The target is the bacterial transcriptional regulator MntR, with the sequence MEEKLSKSLEDYLEAILIIKKQKGEVRVKDLMSFFNYKVSSVNQAIKQLKAKELVEHESYGNIKLTEKGKNLAKQVYKKHTLLVEFLSSILQIEQNIAERDACSFEHFIHEETYRKFKKMVKFFNKNTECLKLLQKIIGEEK

The starting binder is a nanobody (VHH) of 113 residues, with the sequence EVQLVESGGGVVQPGGSLRLSCVASRIAFILYDVAWYRQTPGNQRDWLATIVGPSNLQYADSVKGRFTVSRDNAKNTVYLQMNSLRPEDTALYYCRDLARDYWGQGTLVTVSS

Co-folded model of the target and the binder:
């Protein structure tokens, strides 16, 4: 049975993964800066993630993803970035709209739907003439 | 395969400015979450700045106030504006796509009097 995380907690997992990638370590202050949130909000989210065994955090120490937390964070990040790529790169939707729509979709689409999007993005990335034809048709306002 | 391409490096005097650009080798590839790093010989790459999505900007303390990351979505380009350059800023500068871990080859910045 797959436990579904709230959107807010998934956003925190994604942020922890991103910050770890960019600078190698993650502290509460990094998450405060990333979200522009107060320390109390960040601490509450970390407490919830720790209770779910998705992160480890010692007082005044670094925040670390557990193996379970890392796998979930990677899934969340990959799904988000794929949807943004499809909406903006393939469909040529303006990036701010693409970001908002991707955020709206990502929590609700099933894995089969995600896998089909992934195959479609891969196809157009390898077949630029097909992509150009699609984009010409989509760009024609009728 | 996608390759990132940095440009805009060169030789500049102390106190000068340069603007680095980061583009993808494939037109359809959207640069979305991009980080800038620099490396001096014999040292690890140092993280400098990141743009996450349309407008989330993060800076290392060492460059805050002097360096600015921006993006031009119409050109699918991410920039690093470097002001008040110092000799210790001399390095090879890289951009990185964080989602897919693509790196560029780097562009050399030399700050010398």
């Amino acid at each position: 049975m797959e436990e579904k995380l709230s959107k807010s907690l998934e956003d925190y997992l994604e942020a922890i993964l991103i910050i770890k990638k960019q600078k190698g370590e993650v502290r509460v202050k990094d998450l405060m800066s990333f979200f522009n949130y107060k320390v109390s909000s960040v601490n509450q989210a970390i407490k919830q993630l720790k209770a779910k065994e998705l992160v480890e955090h010692e007082s005044y120490g670094n925040i670390k993803l557990t193996e379970k937390g890392k796998n979930l964070a990677k899934q969340v990040y990959k799904k988000h970035t794929l949807l943004v790529e499809f909406l903006s790169s393939i469909l040529q939707i303006e990036q701010n709209i693409a970001e908002r729509d991707a955020c709206s979709f990502e929590h609700f689409i099933h894995e089969e739907t995600y896998r089909k999007f992934k195959k479609m993005v891969k196809f157009f990335n390898k077949n630029t003439e097909c992509l150009k034809l699609l984009q010409k048709i989509i760009g024609e306002e009728k | 395969e996608v390759q990132l391409v940095e440009s805009g490096g060169g030789v500049v005097q102390p106190g000068g400015s340069l603007r680095l650009s980061c583009v993808a080798s494939r037109i359809a590839f959207i640069l979305y979450d991009v980080a800038w790093y620099r490396q001096t010989p014999g040292n690890q790459r140092d993280w400098l700045a990141t743009i996450v999505g349309p407008s989330n900007l993060q800076y290392a303390d060492s460059v805050k106030g002097r360096f600015t990351v921006s993006r031009d979505n119409a050109k699918n380009t991410v920039y690093l504006q470097m002001n008040s350059l110092r000799p210790e800023d001399t390095a090879l500068y890289y951009c990185r796509d964080l989602a897919r871990d693509y790196w560029g080859q780097g562009t050399l910045v030399t700050v010398s009097s």

Residues are numbered sequentially along each chain, not by an antibody convention. All structures and binding outcomes described here are computational predictions, and none has been measured.

The site lies on helices of MntR and has two parts. One includes target residues I18, K21, Q22, K23, S33 and F34, which meet the binder's framework and its CDR2 and CDR3 loops. The other runs from Y77 to E99 of the target and faces chiefly CDR1 and CDR3. In the starting design, binder D101 and R100 form salt bridges with target K21 and E85, respectively, while binder Y32 and D33 hydrogen-bond to target E99 and Y77. Each candidate is made from the running best and compared with it.

## Candidate 1: changes in all three loops

Under I30M, P54Y, A99V and D101E, the predicted affinity of this binder moves upward. In CDR2, P54 only grazes target N96 and E99, whereas the larger Y54 lies against V84, Q95 and E99 and hydrogen-bonds to S88. In CDR1, residue 30 trades contact with target S89 for E85. In CDR3, V99 stays against target T81 but gives up alanine's contacts with Y77, and the longer E101 adds packing to the salt bridge with target K21.

The unchanged binder Y32 also gains a hydrogen bond to target H80 and packs against H80 and T81, although binder A28 and Y37 lose bonds to the target. Fuller packing may explain the gain, but no single change can take the credit. All four are carried forward.

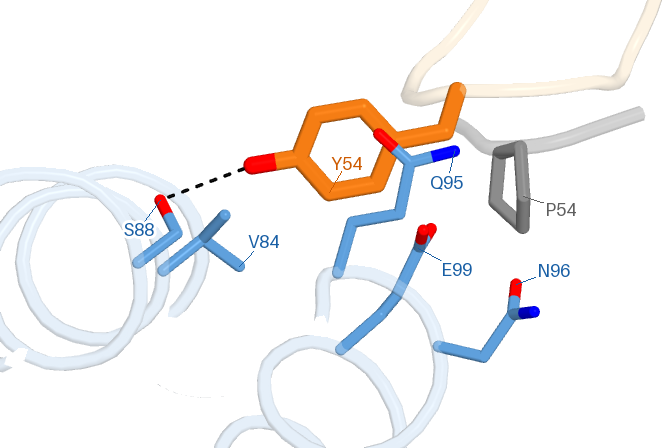
P54Y beside target V84, S88, Q95, N96 and E99, with the old side chain in gray, the new one in orange and target residues in blue. The close-ups each come from a single predicted structure, whose polar contacts are dashed; the text follows the consensus of the predictions, so the two can differ.

## Candidate 2: position 57 in CDR2

L57K improves predicted binding. Neither leucine nor lysine makes lasting contact with the target, and the only difference at the interface is that binder E101 ceases to pack against target K21. Lysine generally suits a solvent-facing position better than leucine, but the contacts do not explain this result. The change joins the running best.

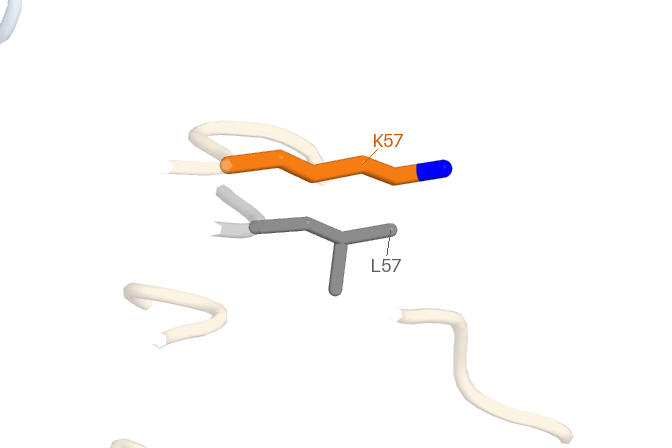
L57K, with no target residue near enough to be drawn.

## Candidate 3: positions 28, 55 and 100

The predicted affinity conferred by A28G, S55F and R100K exceeds that of the running best. In CDR2, S55 has no stable partner, while F55 rests against target Q95 and N96, whose amide side chains can lie along an aromatic face. G28 in CDR1 merely brushes target E85 and N125. In CDR3, K100 loses the salt bridge that arginine makes with target E85, so the design can evidently improve without that pairing.

The phenylalanine is a plausible source of the gain, although it is not tested alone. All three changes are retained.

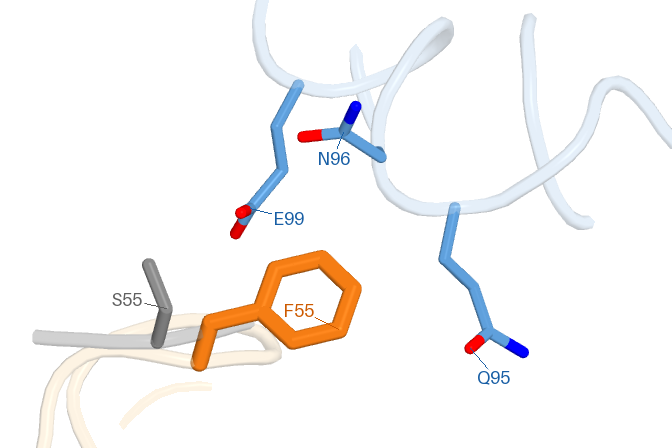
S55F with target Q95, N96 and E99.

## Candidate 4: hydrophobic and aromatic changes in CDR1 and CDR2

M30F, D33Y, V52I and Y54F together seem to diminish predicted affinity greatly. Some contacts grow: F30 adds target V84 to E85, and Y33 reaches target E14, I18 and T81, although it loses aspartate's hydrogen bond to Y77. Others shrink: I52 retains target F34 but leaves I18, and F54 keeps its packing without tyrosine's hydrogen bonds. Binder N56 also loses its bond to the backbone of target F34.

The bulkier residues may prevent the loops from seating closely, but the cause cannot be isolated. The set is discarded.

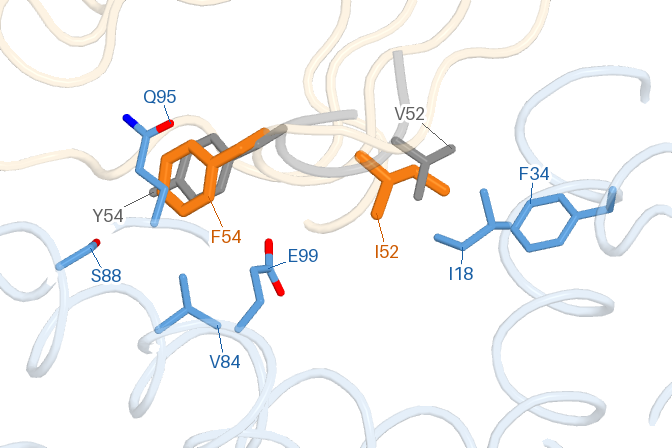
Y54F and V52I with target I18, F34, V84, S88, Q95 and E99.

## Candidate 5: position 32 in CDR1

For the Y32W variant, the prediction is that it binds the target far worse. The tyrosine packs against target H80, T81 and V84 and hydrogen-bonds to H80 and E99. Tryptophan retains only the V84 contact, and binder Y54 loses its hold on target V84 and S88.

The site appears to need both the size of a single ring and a hydroxyl, which can donate and accept hydrogen bonds. The broader indole cannot reproduce that geometry, and Y32 stays.

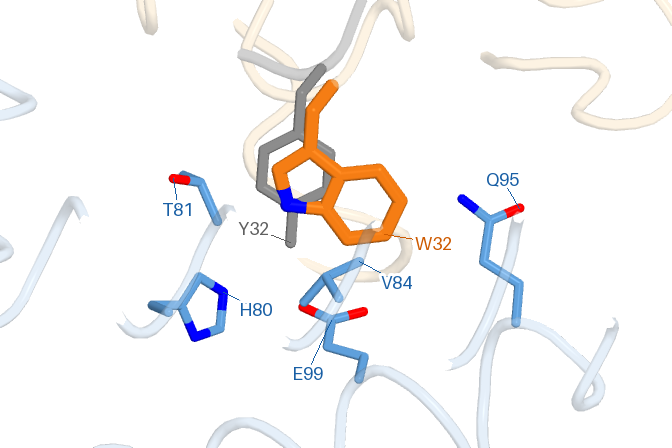
Y32W with target H80, T81, V84, Q95 and E99.

## Candidate 6: position 96 in CDR3

What R96K does, in essence, is leave predicted binding as it was. Arginine and lysine both hydrogen-bond to the backbone of target K21, which suggests that either long, positively charged donor can serve. The running best keeps R96.

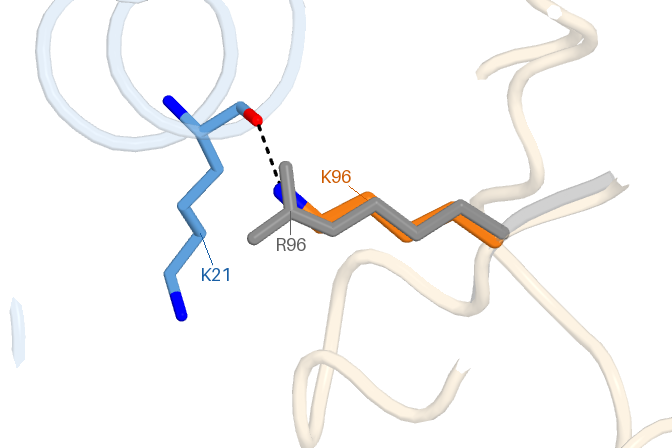
R96K beside target K21.

## Candidate 7: positions 28, 50 and 99

Under G28N, T50H and V99M, predicted affinity moves sharply downward, and the binder has no reliable placement on the target. In the running best, T50 in CDR2 packs against and hydrogen-bonds to target Q22, V99 sits against target T81, and G28 lies at the periphery. Each replacement is larger, so crowding is possible, but there are no dependable new contacts to confirm it. None is kept.

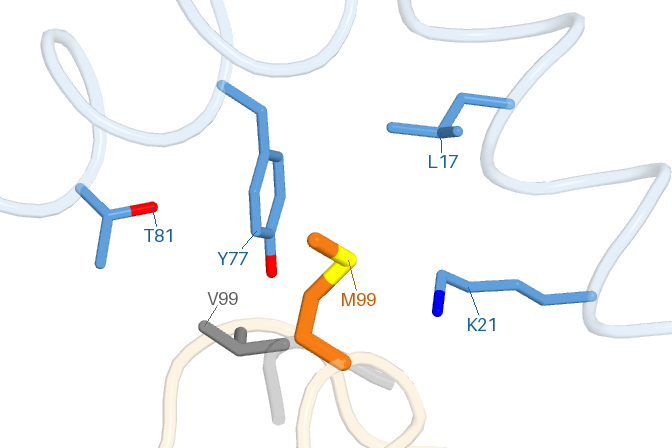
V99M with target L17, K21, Y77 and T81.

## Candidate 8: position 56 in CDR2

N56G weakens predicted binding. The asparagine hydrogen-bonds to the backbone of target F34, whereas glycine makes no persistent contact, and nearby binder Q58 stops packing against target S33. The amide probably fastens this end of CDR2, and glycine may also loosen the loop. N56 is retained.

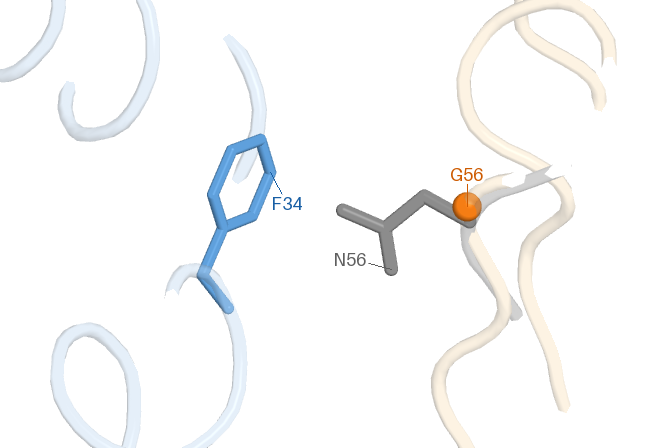
N56G beside target F34.

## Candidate 9: position 54 in CDR2

The predicted affinity conferred by Y54T roughly equals that of the running best. Threonine gives up tyrosine's packing against target V84, Q95 and E99 and its hydrogen bond to S88. However, it preserves the backbone bond to target E99 and adds a side-chain bond to the same residue, while binder Y32 gains packing there.

The new contacts may offset those lost. Neither the ring nor the S88 bond therefore appears essential, which cautions against blaming the missing S88 bond for the outcome of candidate 4. Y54 remains in the running best.

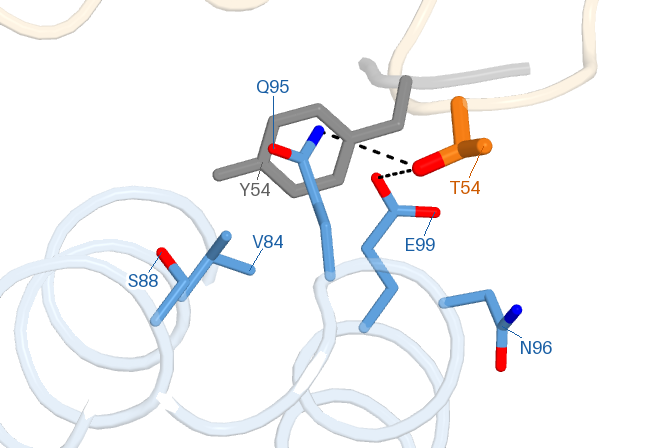
Y54T with target V84, S88, Q95, N96 and E99.

## Candidate 10: position 53 in CDR2

G53T seems to diminish predicted affinity. Glycine scarcely reaches target E99, while threonine hydrogen-bonds to target H80 and packs against V84 and E99. The binder shifts, however, and its Y32 leaves target H80 and T81 for E85, S88 and S89.

The new side chain appears to compete for the surface that Y32 occupies, so the value of glycine may lie in the room it leaves. G53 is kept.

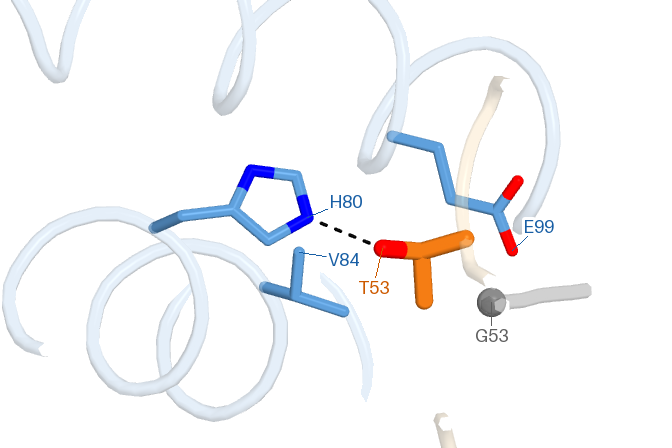
G53T with target H80, V84 and E99.

## Candidate 11: positions 32, 52, 55 and 56

The variant carrying Y32F, V52D, F55Y and N56E is expected to bind the target far worse, and no convincing complex emerges. F32 lacks the hydroxyl that bonds to target H80 and E99, and D52 puts a charge where valine meets the hydrophobic target residues I18 and F34. E56 replaces the amide that bonds to the target backbone, while Y55 adds a hydroxyl to the ring beside target Q95 and N96. Several of these could be costly, and the whole set is dropped.

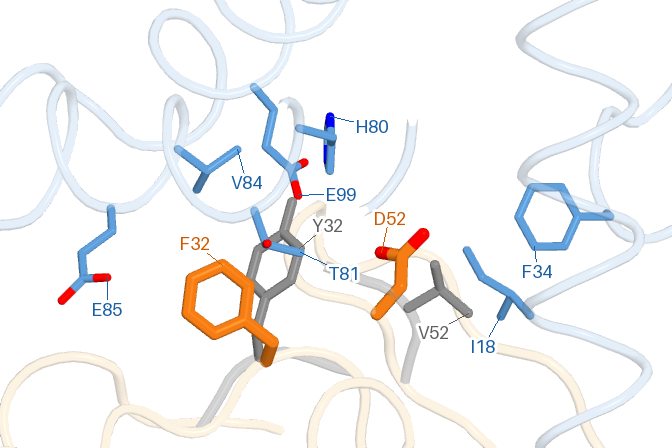
Y32F and V52D laid onto the earlier design's pose, with target I18, F34, H80, T81, V84, E85 and E99.

## Candidate 12: positions 28, 32 and 101

The net effect of G28S, Y32D and E101R is to reduce predicted binding greatly, leaving the binder's position uncertain. D32 removes the ring and would bring a negative charge near target E99. R101 replaces the acidic partner of target K21 with a like charge. Either repulsion seems a likelier cause than the peripheral S28, though the effects are not separated. The running best is unchanged.

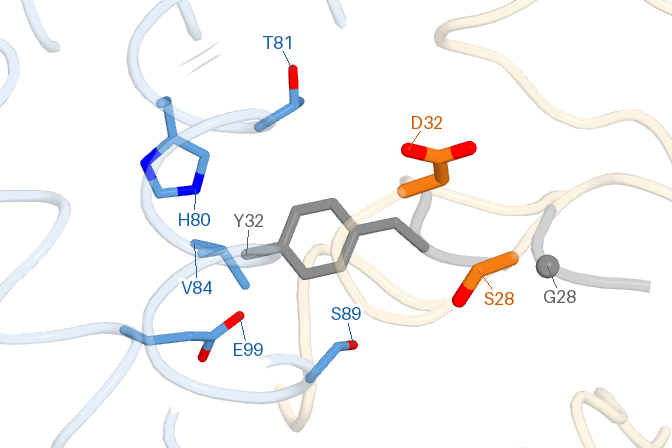
Y32D and G28S laid onto the earlier design's pose, with target H80, T81, V84, S89 and E99.

## Candidate 13: positions 33, 53, 96 and 101

Under D33N, G53S, R96L and E101R, predicted affinity falls steeply, and the complex cannot be modelled with confidence. The side chain of L96 cannot bond to the backbone of target K21, and R101 cannot form a salt bridge with it, so this lysine would lose polar partners on both fronts. N33 neutralizes the residue that bonds to target Y77, and S53 occupies space that glycine leaves open. Their separate contributions are unknown, and none is adopted.

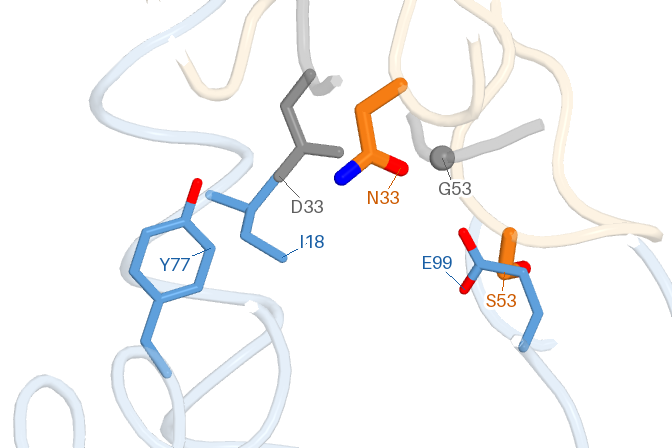
D33N and G53S with target I18, Y77 and E99.

## Candidate 14: position 101 in CDR3

E101W greatly weakens predicted binding and yields no trustworthy binding arrangement. In the running best, the glutamate lies along target K21 and forms a salt bridge with it. Tryptophan removes the charge and adds considerable bulk, either of which may matter. This single change, consistent with both candidates containing E101R, points to a need for an acidic residue here. E101 stays.

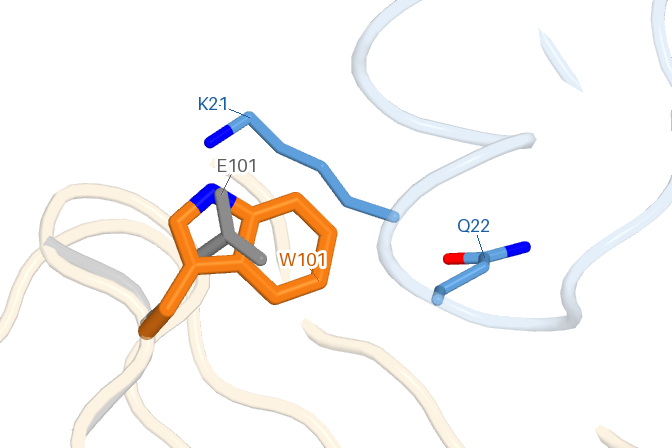
E101W laid onto the earlier design's pose, with target K21 and Q22.

## Candidate 15: positions 53, 54 and 99

The predicted affinity conferred by G53S, Y54T and V99P trails that of the running best by a wide margin, with no well-defined complex. Because Y54T is tolerated alone, suspicion falls on the other changes or on the combination. S53 may intrude near binder Y32, as threonine appears to, and P99 would constrain the CDR3 backbone where valine meets target T81. The changes are set aside.

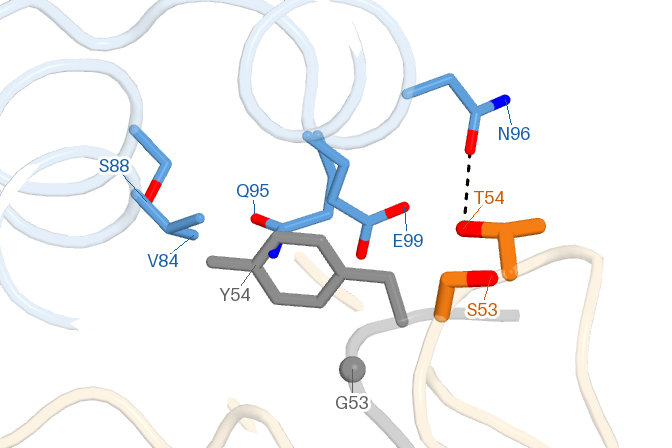
Y54T and G53S with target V84, S88, Q95, N96 and E99.

## Candidate 16: positions 50, 52 and 101

T50W, V52P and E101D seem to diminish predicted affinity severely, and the binder finds no dependable orientation. W50 puts a large ring where a small hydroxyl-bearing residue meets target Q22, and P52 may distort CDR2 beside target I18 and F34. Aspartate at 101 pairs with target K21 in the starting design, so the CDR2 changes are the likelier cause. None is carried forward.

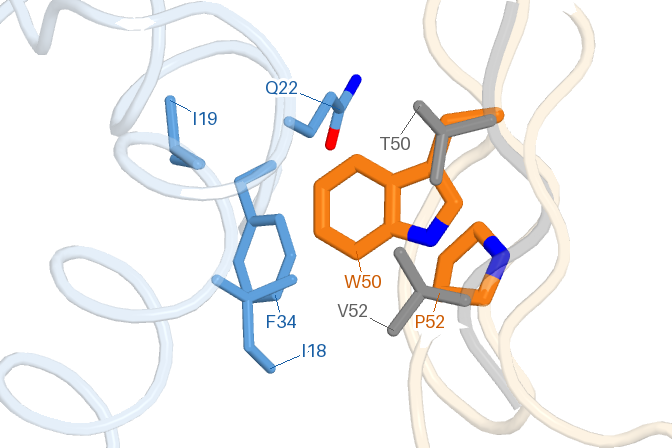
T50W and V52P with target I18, I19, Q22 and F34.

## The final design and its site

The best design overall is candidate 3, which carries A28G, I30M, P54Y, S55F, L57K, A99V, R100K and D101E. It is predicted to bind far better than the starting nanobody, through a confidently modelled interface.

Its sequence is EVQLVESGGGVVQPGGSLRLSCVASRIGFMLYDVAWYRQTPGNQRDWLATIVGYFNKQYADSVKGRFTVSRDNAKNTVYLQMNSLRPEDTALYYCRDLVKEYWGQGTLVTVSS

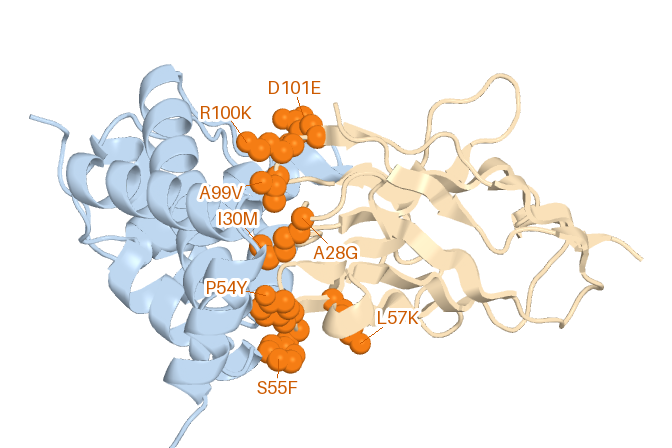
The whole final complex, with the target in pale blue, the binder in pale orange and side chains that differ from the start as orange spheres.

The predictions favor a binder that holds both parts of the MntR site. Single changes give the clearest support to tyrosine at binder position 32, against target H80, T81, V84 and E99, and to an acidic residue at 101, paired with target K21. They also favor glycine at 53, apparently to leave room for Y32, and asparagine at 56, bonded to the backbone of target F34. Position 54 accepts tyrosine or threonine, and 96 accepts arginine or lysine. Lysine is preferred to leucine at 57, for reasons the contacts do not reveal.

With less certainty, because the evidence comes from combined changes, the predictions favor an aromatic ring at binder position 55 against target Q95 and N96, threonine at 50 against target Q22, and compact hydrophobic residues at 52 and 99, facing target I18 and F34 and target T81, respectively. They argue against tryptophan at 32 or 101, and probably against like charges facing target K21 or E99, proline at 52 or 99, and added bulk that gains local contacts while displacing Y32.